# Recognizing an SRPBCC domain with a helical minibinder

The surface covered on the target, an SRPBCC domain-containing protein from Timonella senegalensis, was a patchwork of helices, strands and loops, with nonpolar side chains lying among threonines and aspartates. All structures and outcomes described here were computed, and none was measured in an experiment.

Target sequence: MSRTDTATRIVPAEAPQAFAALTSKDALETWLPPTGMTGKIEDFDASVGGGYRMTLTLDDESLATGKTNATQDVVNVKYLEIVENEKIVQGGSFETEDPSFADGMTMTWTLEPTRRGTQVTVRADNVPDAIDQEDHITGLNSSLDNLARYLGE

Starting binder, 89 residues: LTEAERARRSLNPTPEVRAEIEEEKRKLEAMLAEAEELAKDPANAEKLREAAKRLVAEALIFKKNYPLPIYFFYNIISQLAEILKRARQ

In silico complex, binder last:
Amino acid sequence: MSRTDTATRIVPAEAPQAFAALTSKDALETWLPPTGMTGKIEDFDASVGGGYRMTLTLDDESLATGKTNATQDVVNVKYLEIVENEKIVQGGSFETEDPSFADGMTMTWTLEPTRRGTQVTVRADNVPDAIDQEDHITGLNSSLDNLARYLGE
Amino acid sequence: LTEAERARRSLNPTPEVRAEIEEEKRKLEAMLAEAEELAKDPANAEKLREAAKRLVAEALIFKKNYPLPIYFFYNIISQLAEILKRARQ
């Protein structure tokens, strides 16, 4: 059965600024990586049918004793739908030998103006059962916290 | 195990693999709690860094063995990063 995981947060910015953070290479490199990791984006094209590839590495590589080749993840994102200042739909996957586990999953970002800023909701649809829901929602909330800090806290 | 076999184990885990994943999650959470406790006292700075290295080593093994639960790995790394950041203040 198809699973949906959702997180929402009010960020301290107007909808156009929040939207720009979802479609700017420099912004995405700044706020999107998990805390403690650094992201670099290649092949960036923020239009429908475009996307990007982000390589994630540990910030402090000295903590990774021994083999260091396990410290990188690669995330591929494709923009499936863009409604300026309102909505972005993305498809994504981690680079693996079996991409099917992420092929149907989508992320929908919606931006709703409020008195206190913009309510940003991220909804992941078709989430595989093997991705633990609690872990995933914790991660989505962490991403929203990073976005809020980027936009001014 | 090959990358494909590890991914398949994560995607379609048997009850035995599910128990393995949960046991490893508990171990990593306990190691994180240890680091958090050490961080309460600046005198533990060297012990904290040693604990952080052990935690990262175990977290990387977890990610290698169970690549699909990647969000747990990120959550552990992020919590450790926050602990270390607070301890340096």
């Amino acid at each position: 059965m198809s699973r949906t995981d959702t997180a929402t947060r009010i960020v301290p910015a107007e909808a156009p600024q929040a939207f720009a953070a979802l479609t700017s290479k420099d912004a995405l490199e700044t706020w999107l990586p998990p805390t403690g990791m650094t992201g670099k984006i290649e092949d960036f094209d923020a239009s429908v049918g475009g996307g990007y590839r982000m390589t994630l590495t540990l910030d402090d590589e000295s903590l990774a004793t021994g083999k260091t080749n396990a410290t990188q993840d690669v995330v591929n994102v494709k923009y499936l739908e863009i409604v300026e200042n309102e909505k972005i739909v993305q498809g994504g996957s981690f680079e693996t030998e079996d991409p099917s586990f992420a092929d149907g999953m989508t992320m929908t970002w919606t931006l709703e103006p409020t008195r206190r800023g913009t309510q940003v909701t991220v909804r992941a649809d078709n989430v595989p059962d093997a991705i633990d829901q609690e872990d995933h929602i914790t991660g989505l909330n962490s991403s929203l916290d990073n976005l809020a800090r980027y936009l001014g806290e | 195990l090959t990358e494909a076999e590890r991914a398949r184990r994560s995607l379609n885990p048997t009850p035995e693999v599910r128990a393995e994943i949960e046991e490893e999650k508990r171990k990593l959470e306990a190691m994180l709690a240890e680091a958090e406790e050490l961080a309460k006292d600046p005198a533990n700075a060297e012990k904290l860094r040693e604990a952080a290295k052990r935690l990262v080593a175990e977290a990387l093994i977890f990610k290698k063995n169970y690549p699909l639960p990647i969000y747990f790995f990120y959550n552990i790394i992020s919590q450790l990063a926050e602990i270390l950041k607070r301890a340096r203040q």

The binder's fourth helix laid Tyr74 against target Pro34, Met37, Leu56 and Phe94, while binder Tyr71, Phe72 and Asn75 gathered around target Asp135. The third helix ran past target Leu63, Ala70 and Thr71.

Each round mutated the parent sequence, meaning the best binder so far. Residues below belong to the binder unless assigned to the target.

## Round 1: p.Glu58Arg, p.Leu68Phe, p.Asn75Tyr

Predicted binding stayed about the same, and the parent sequence was retained. In the loop before helix 4, Phe68 kept leucine's contacts with target Phe101 and Ala130 but lost target Ile131. Tyr75 gave up a hydrogen bond to the backbone of target Asp135. Neither residue at 58 engaged the target steadily.

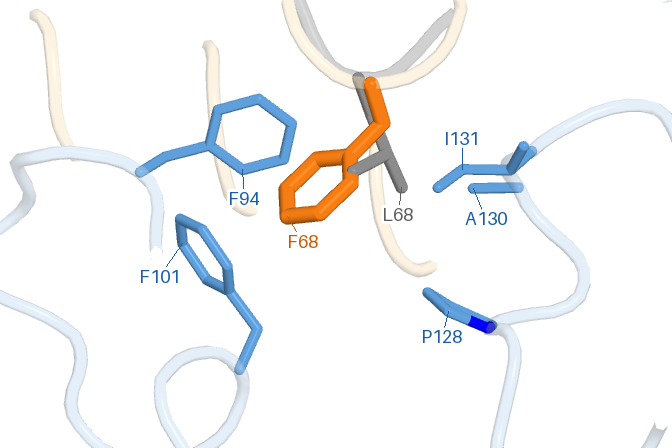
The p.Leu68Phe site near target Phe101, Ala130 and Ile131, with the old side chain gray, the new one orange and target residues blue. Each close-up shows one of several predicted models, with close polar atoms joined by dashes; the description keeps to bonds found in a majority of the models.

## Round 2: p.Glu3Lys, p.Lys25Arg, p.Phe73Trp

These mutations made little difference to computed affinity and were dropped. Arg25 preserved the salt bridge from helix 2 to target Asp135, as suits an exchange of cations. Lys3 only grazed target Glu95, and Trp73, despite its larger ring, remained marginal beside target Met37.

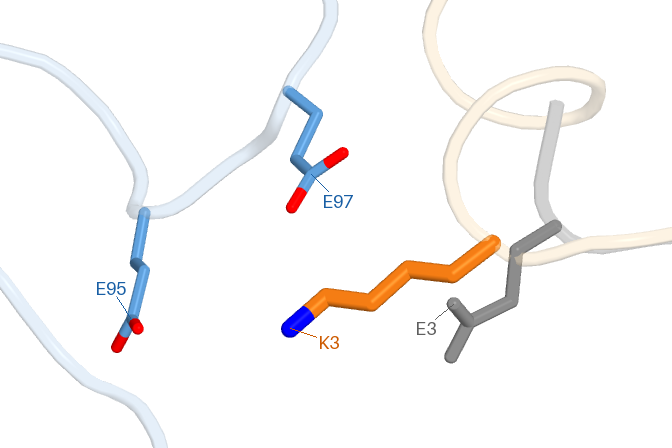
The p.Glu3Lys site with target Glu95 and Glu97.

## Round 3: p.Leu11Lys, p.Phe72Arg

This variant was predicted to bind more tightly and became the parent sequence. In helix 1, Lys11 traded leucine's contact with target Phe101 for one with target Ser100 and a salt bridge to target Asp103. Arg72 lay against target Asp135, as phenylalanine had, and added a salt bridge.

Matching carboxylates with cations plausibly helped, although neither mutation was tested alone. The binder also shifted, separating Arg49 from target Asp60 and Ser62.

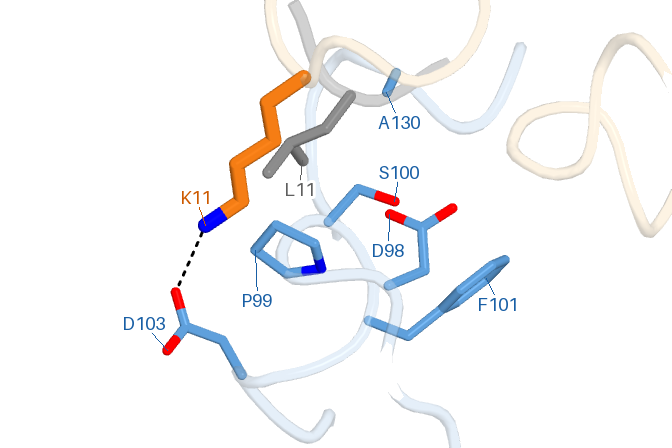
The p.Leu11Lys site with target Ser100, Phe101 and Asp103.

## Round 4: p.Val56Leu, p.Glu82Leu

Modelled binding was essentially unchanged, so neither mutation was kept. In helix 3, Leu56 held target Thr65 but lost target Leu63. Leu82 still met target Thr35 but could not reproduce glutamate's salt bridge to target Arg149, suggesting that this ion pair was dispensable.

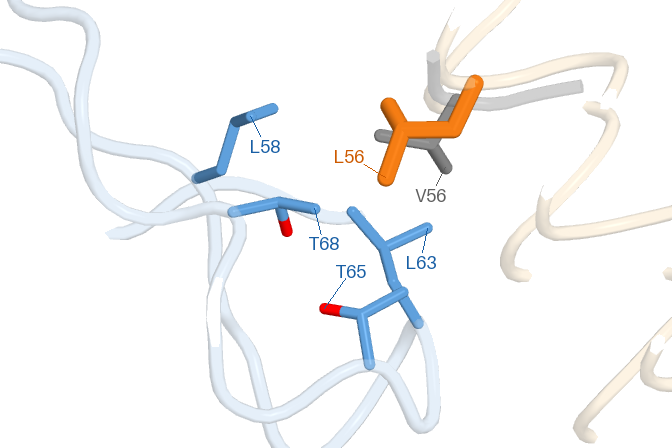
The p.Val56Leu site with target Leu63 and Thr65.

## Round 5: p.Lys11Arg, p.Leu80Pro, p.Glu82Asp

The design was predicted to bind far more weakly and was discarded. In the parent sequence, Lys11, Leu80 and Glu82 had reached target Asp103, Leu63 and Arg149, respectively; the variant could not be placed reliably. Proline lacks the amide hydrogen needed within a helix and may have disrupted helix 4, though its effect was not isolated.

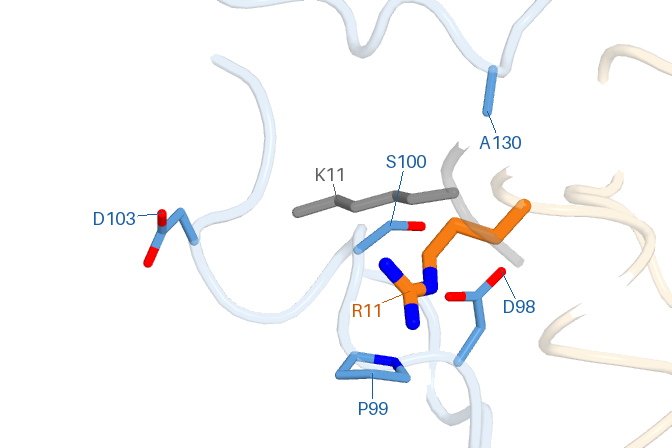
The p.Lys11Arg site with target Ser100 and Asp103.

## Round 6: p.Arg72Tyr, p.Arg88Tyr

Expected affinity held level, and the parent sequence stood. Tyr72 stayed against target Asp135 without the salt bridge, and Tyr88 lost a glancing contact with target Ser62. New contacts from Lys11 and Pro13 to target Ala130 may have compensated.

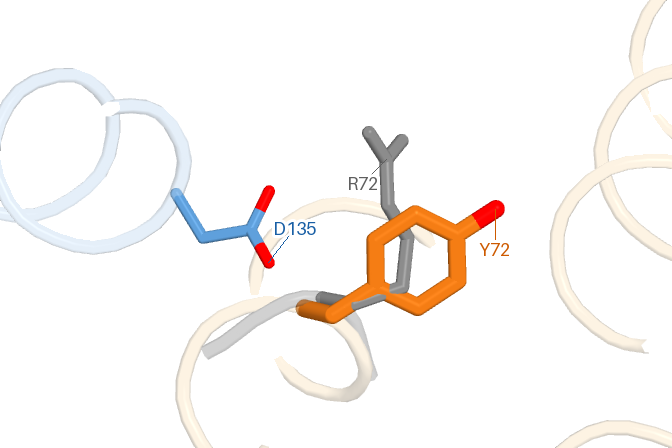
The p.Arg72Tyr site with target Asp135.

## Round 7: p.Arg72Ile, p.Asn75Tyr

Predicted to bind much more weakly, this variant was set aside. Ile72 scarcely reached target Asp135, Tyr75 lost the hydrogen bond to that residue's backbone, and Tyr71 also left it as the binder moved. Since Tyr75 had been tolerated in round 1, the combined retreat from this target helix was a likelier cause than that mutation alone.

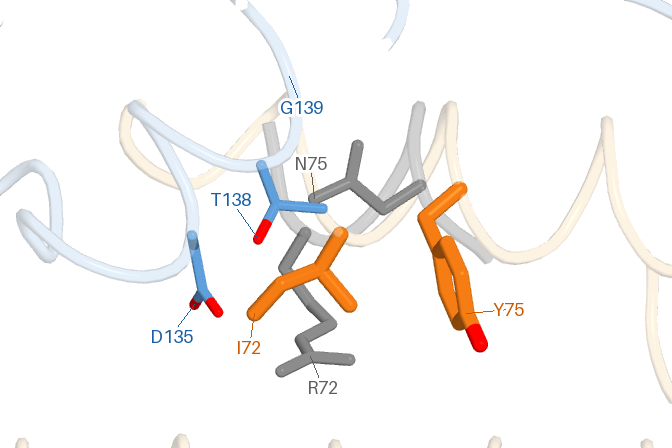
The p.Asn75Tyr and p.Arg72Ile sites with target Asp135, Thr138 and Gly139.

## Round 8: p.Tyr71Asn, p.Ser78Thr

No clear change in binding was predicted, and the pair was not adopted. The smaller Asn71 retained target Asp135 and His136 while releasing target Ile131. Thr78 conserved serine's hydroxyl group and the hydrogen bond to the backbone of target Thr35.

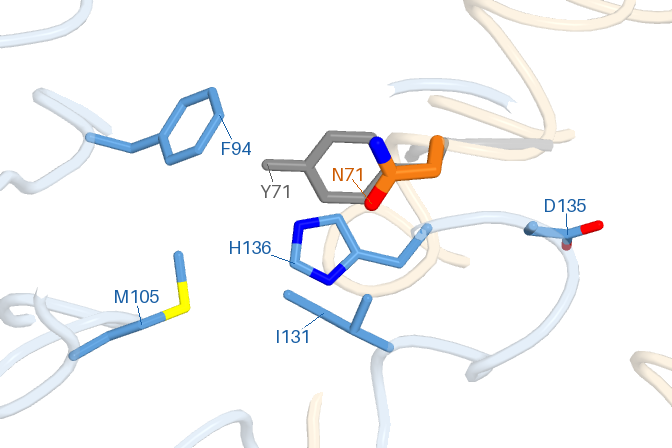
The p.Tyr71Asn site with target Ile131, Asp135 and His136.

## Round 9: p.Arg72Gln, p.Tyr74Glu

Computed binding roughly matched that of the parent sequence, which remained in place. Gln72 replaced the salt bridge to target Asp135 with a hydrogen bond. Glu74 lost the ring's contacts with target Met37 and Phe94 and put a negative charge beside target Asp73. A new bridge from Arg9 to target Glu97 appeared, but the contacts did not readily explain such tolerance.

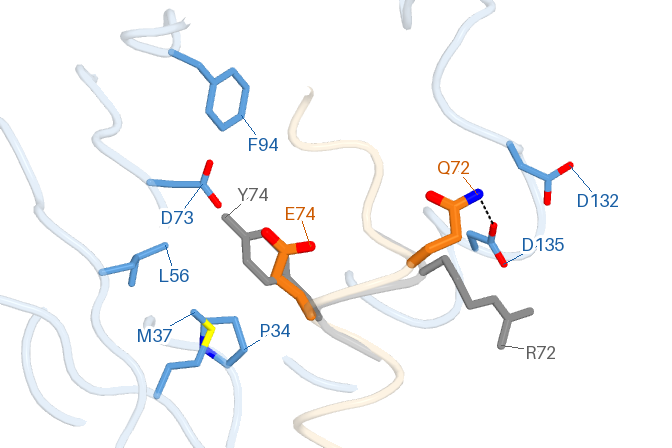
The p.Tyr74Glu and p.Arg72Gln sites with target Pro34, Met37, Asp73 and Asp135.

## Round 10: p.Leu60Val, p.Pro69Glu

With this pair the binder was predicted to bind more tightly, and both mutations were carried forward. Val60 kept target Thr71 but lost target Leu58 and Ala70, while Glu69 in the loop approached the like-charged target Asp135. Neither local change accounted for the gain. A new salt bridge between Lys25 and target Asp132 may have contributed, as may freeing the loop from proline's constraint.

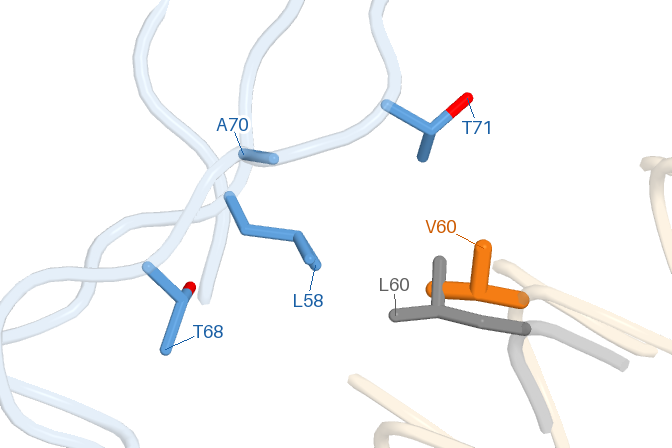
The p.Leu60Val site with target Leu58, Ala70 and Thr71.

## Round 11: p.Ile77Phe, p.Ala81Glu

The resulting design was expected to bind more weakly and was not kept. Phe77 retained target Leu58 and Leu63 but lost target Gly36, while Glu81 added a hydrogen bond to target Ser62. Val60 parted from target Thr71, so extra bulk on helix 4 may have unsettled helix 3.

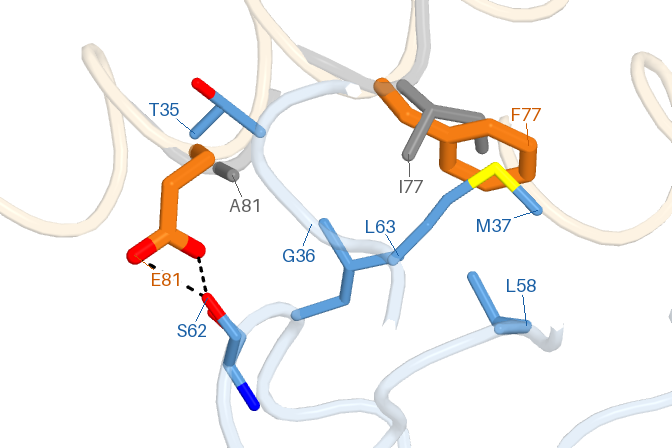
The p.Ile77Phe and p.Ala81Glu sites with target Thr35, Gly36, Leu58 and Ser62.

## Round 12: p.Glu3Pro, p.Arg72Gln, p.Leu84Met

This variant, too, was predicted to bind more weakly and was dropped. Pro3 removed a negative charge near target Glu97, but Gln72 lost the salt bridge to target Asp135, and Met84 lacked leucine's contact with target Leu63. Glutamine at 72 had been tolerated in round 9, so the lost nonpolar contact or the combination may have mattered.

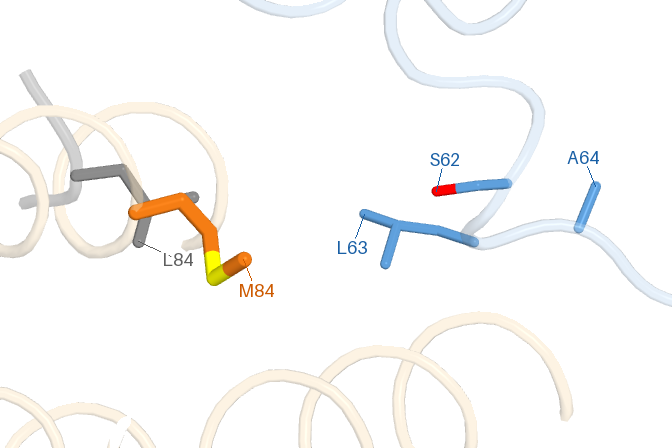
The p.Leu84Met site with target Ser62, Leu63 and Ala64.

## Round 13: p.Leu68Phe, p.Glu69Phe, p.Ile70Ala

The triple mutant was predicted to bind far more weakly, leaving the parent sequence unchanged. Phe68 exchanged target Phe101 for a patch including target Pro99 and Ala130, and Phe69 met target Ala130 and Asp132. Ala70 no longer reached target Phe94, and Lys25 lost its bridge to target Asp135. These losses perhaps outweighed the new aromatic contacts.

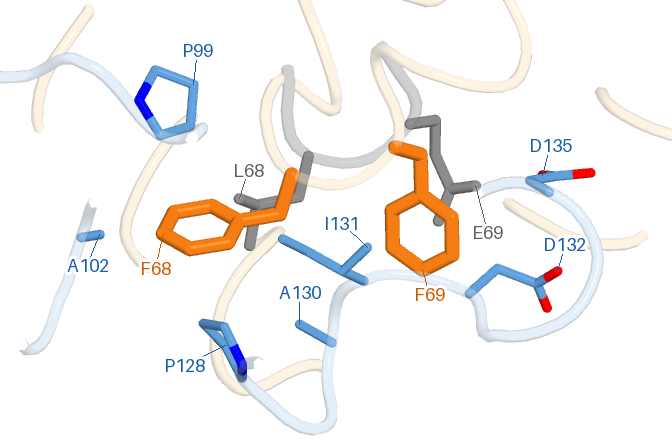
The p.Leu68Phe and p.Glu69Phe sites with target Pro99, Ala102, Ala130 and Asp132.

## Round 14: p.Asn75Leu, p.Ala81Phe

Predicted affinity hardly moved, and neither mutation was retained. Leu75 rested against target Asp135 and Thr138 without asparagine's hydrogen bond. Phe81 left target Thr35 and spread over a surface including target Gly36, Leu58 and Leu63, but the broader coverage brought no net benefit.

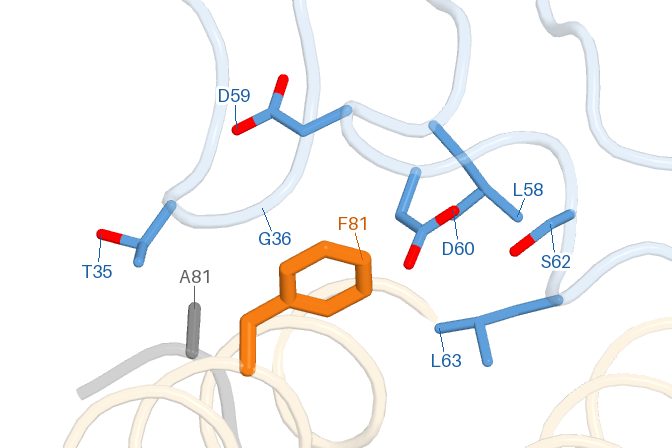
The p.Ala81Phe site with target Thr35, Gly36, Leu58 and Leu63.

## Round 15: p.Ala7Tyr, p.Leu68Phe, p.Tyr71Asn

This combination was predicted to bind more tightly and became the parent sequence. Where alanine had made no lasting contact, Tyr7 lay against target Glu97 and Pro99 and hydrogen-bonded to the former's backbone. Phe68 moved from target Phe101 to target Pro99, Ala102 and Ala130, and Asn71 released target Ile131. The binder shifted, restoring salt bridges from Lys11 to target Asp103 and from Arg49 to target Asp60.

Aromatic rings pair well with proline, so the meeting at target Pro99 may have helped. Only Tyr7 was previously untried, but it could have depended on its companions.

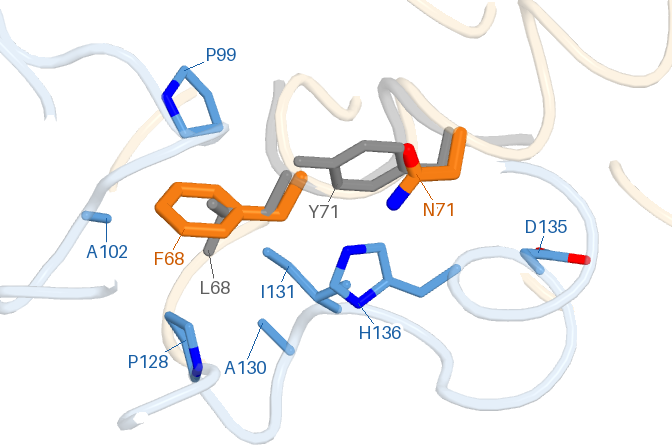
The p.Tyr71Asn and p.Leu68Phe sites with target Pro99, Ala130, Ile131 and His136.

## Round 16: p.Arg72Tyr, p.Phe73Tyr, p.Tyr74Ile

The binder was now predicted to bind much more weakly, and the mutations were rejected. Tyr73 lost target Met37, while Ile74 lost both the nonpolar patch around it and the hydrogen bond to target Asp73. In the displaced complex, Tyr72 met target Lys78 instead of target Asp135. Earlier rounds had tolerated mutations at 72 and 74, suggesting that altering these neighbors together removed too much support.

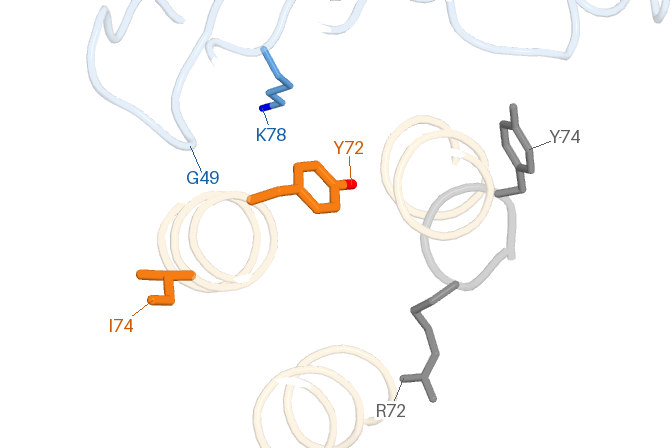
The p.Tyr74Ile and p.Arg72Tyr sites with target Gly49 and Lys78, the old binder superimposed on the new pose.

## What the target favored

The best design came from round 15 and was predicted to bind far more tightly than the start, with a confidently modelled interface. It carried p.Ala7Tyr, p.Leu11Lys, p.Leu60Val, p.Leu68Phe, p.Pro69Glu, p.Tyr71Asn and p.Phe72Arg.

Final binder: LTEAERYRRSKNPTPEVRAEIEEEKRKLEAMLAEAEELAKDPANAEKLREAAKRLVAEAVIFKKNYPFEINRFYNIISQLAEILKRARQ

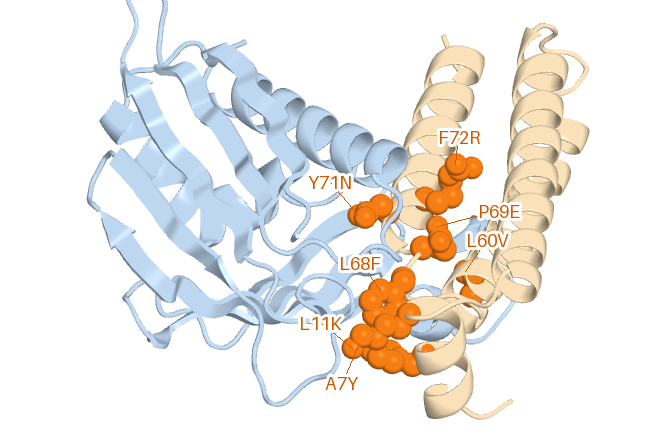
The final complex, with the target pale blue, the binder pale orange and side chains that differ from the start as orange spheres.

The predictions favored cations facing the target's aspartates: Lys11 at target Asp103, Lys25 at target Asp132 and Asp135, Arg49 at target Asp60, Lys63 at target Asp73 and Arg72 at target Asp135. They also favored aromatic rings at 7 and 68 beside target Pro99, in combination with a small polar residue at 71. Valine sufficed at 56 and 60.

Helix 4 carried the center of the interface, with rings at 73 and 74 over target Met37, aliphatic Ile77 beside them, and hydrogen-bonding side chains at 75 and 78 facing the target backbone. Several of these contacts were replaceable. The predictions most disfavored combinations that put proline in this helix, trimmed Ile70 while enlarging the preceding loop residues, or stripped neighboring contacts from positions 72 to 75 together.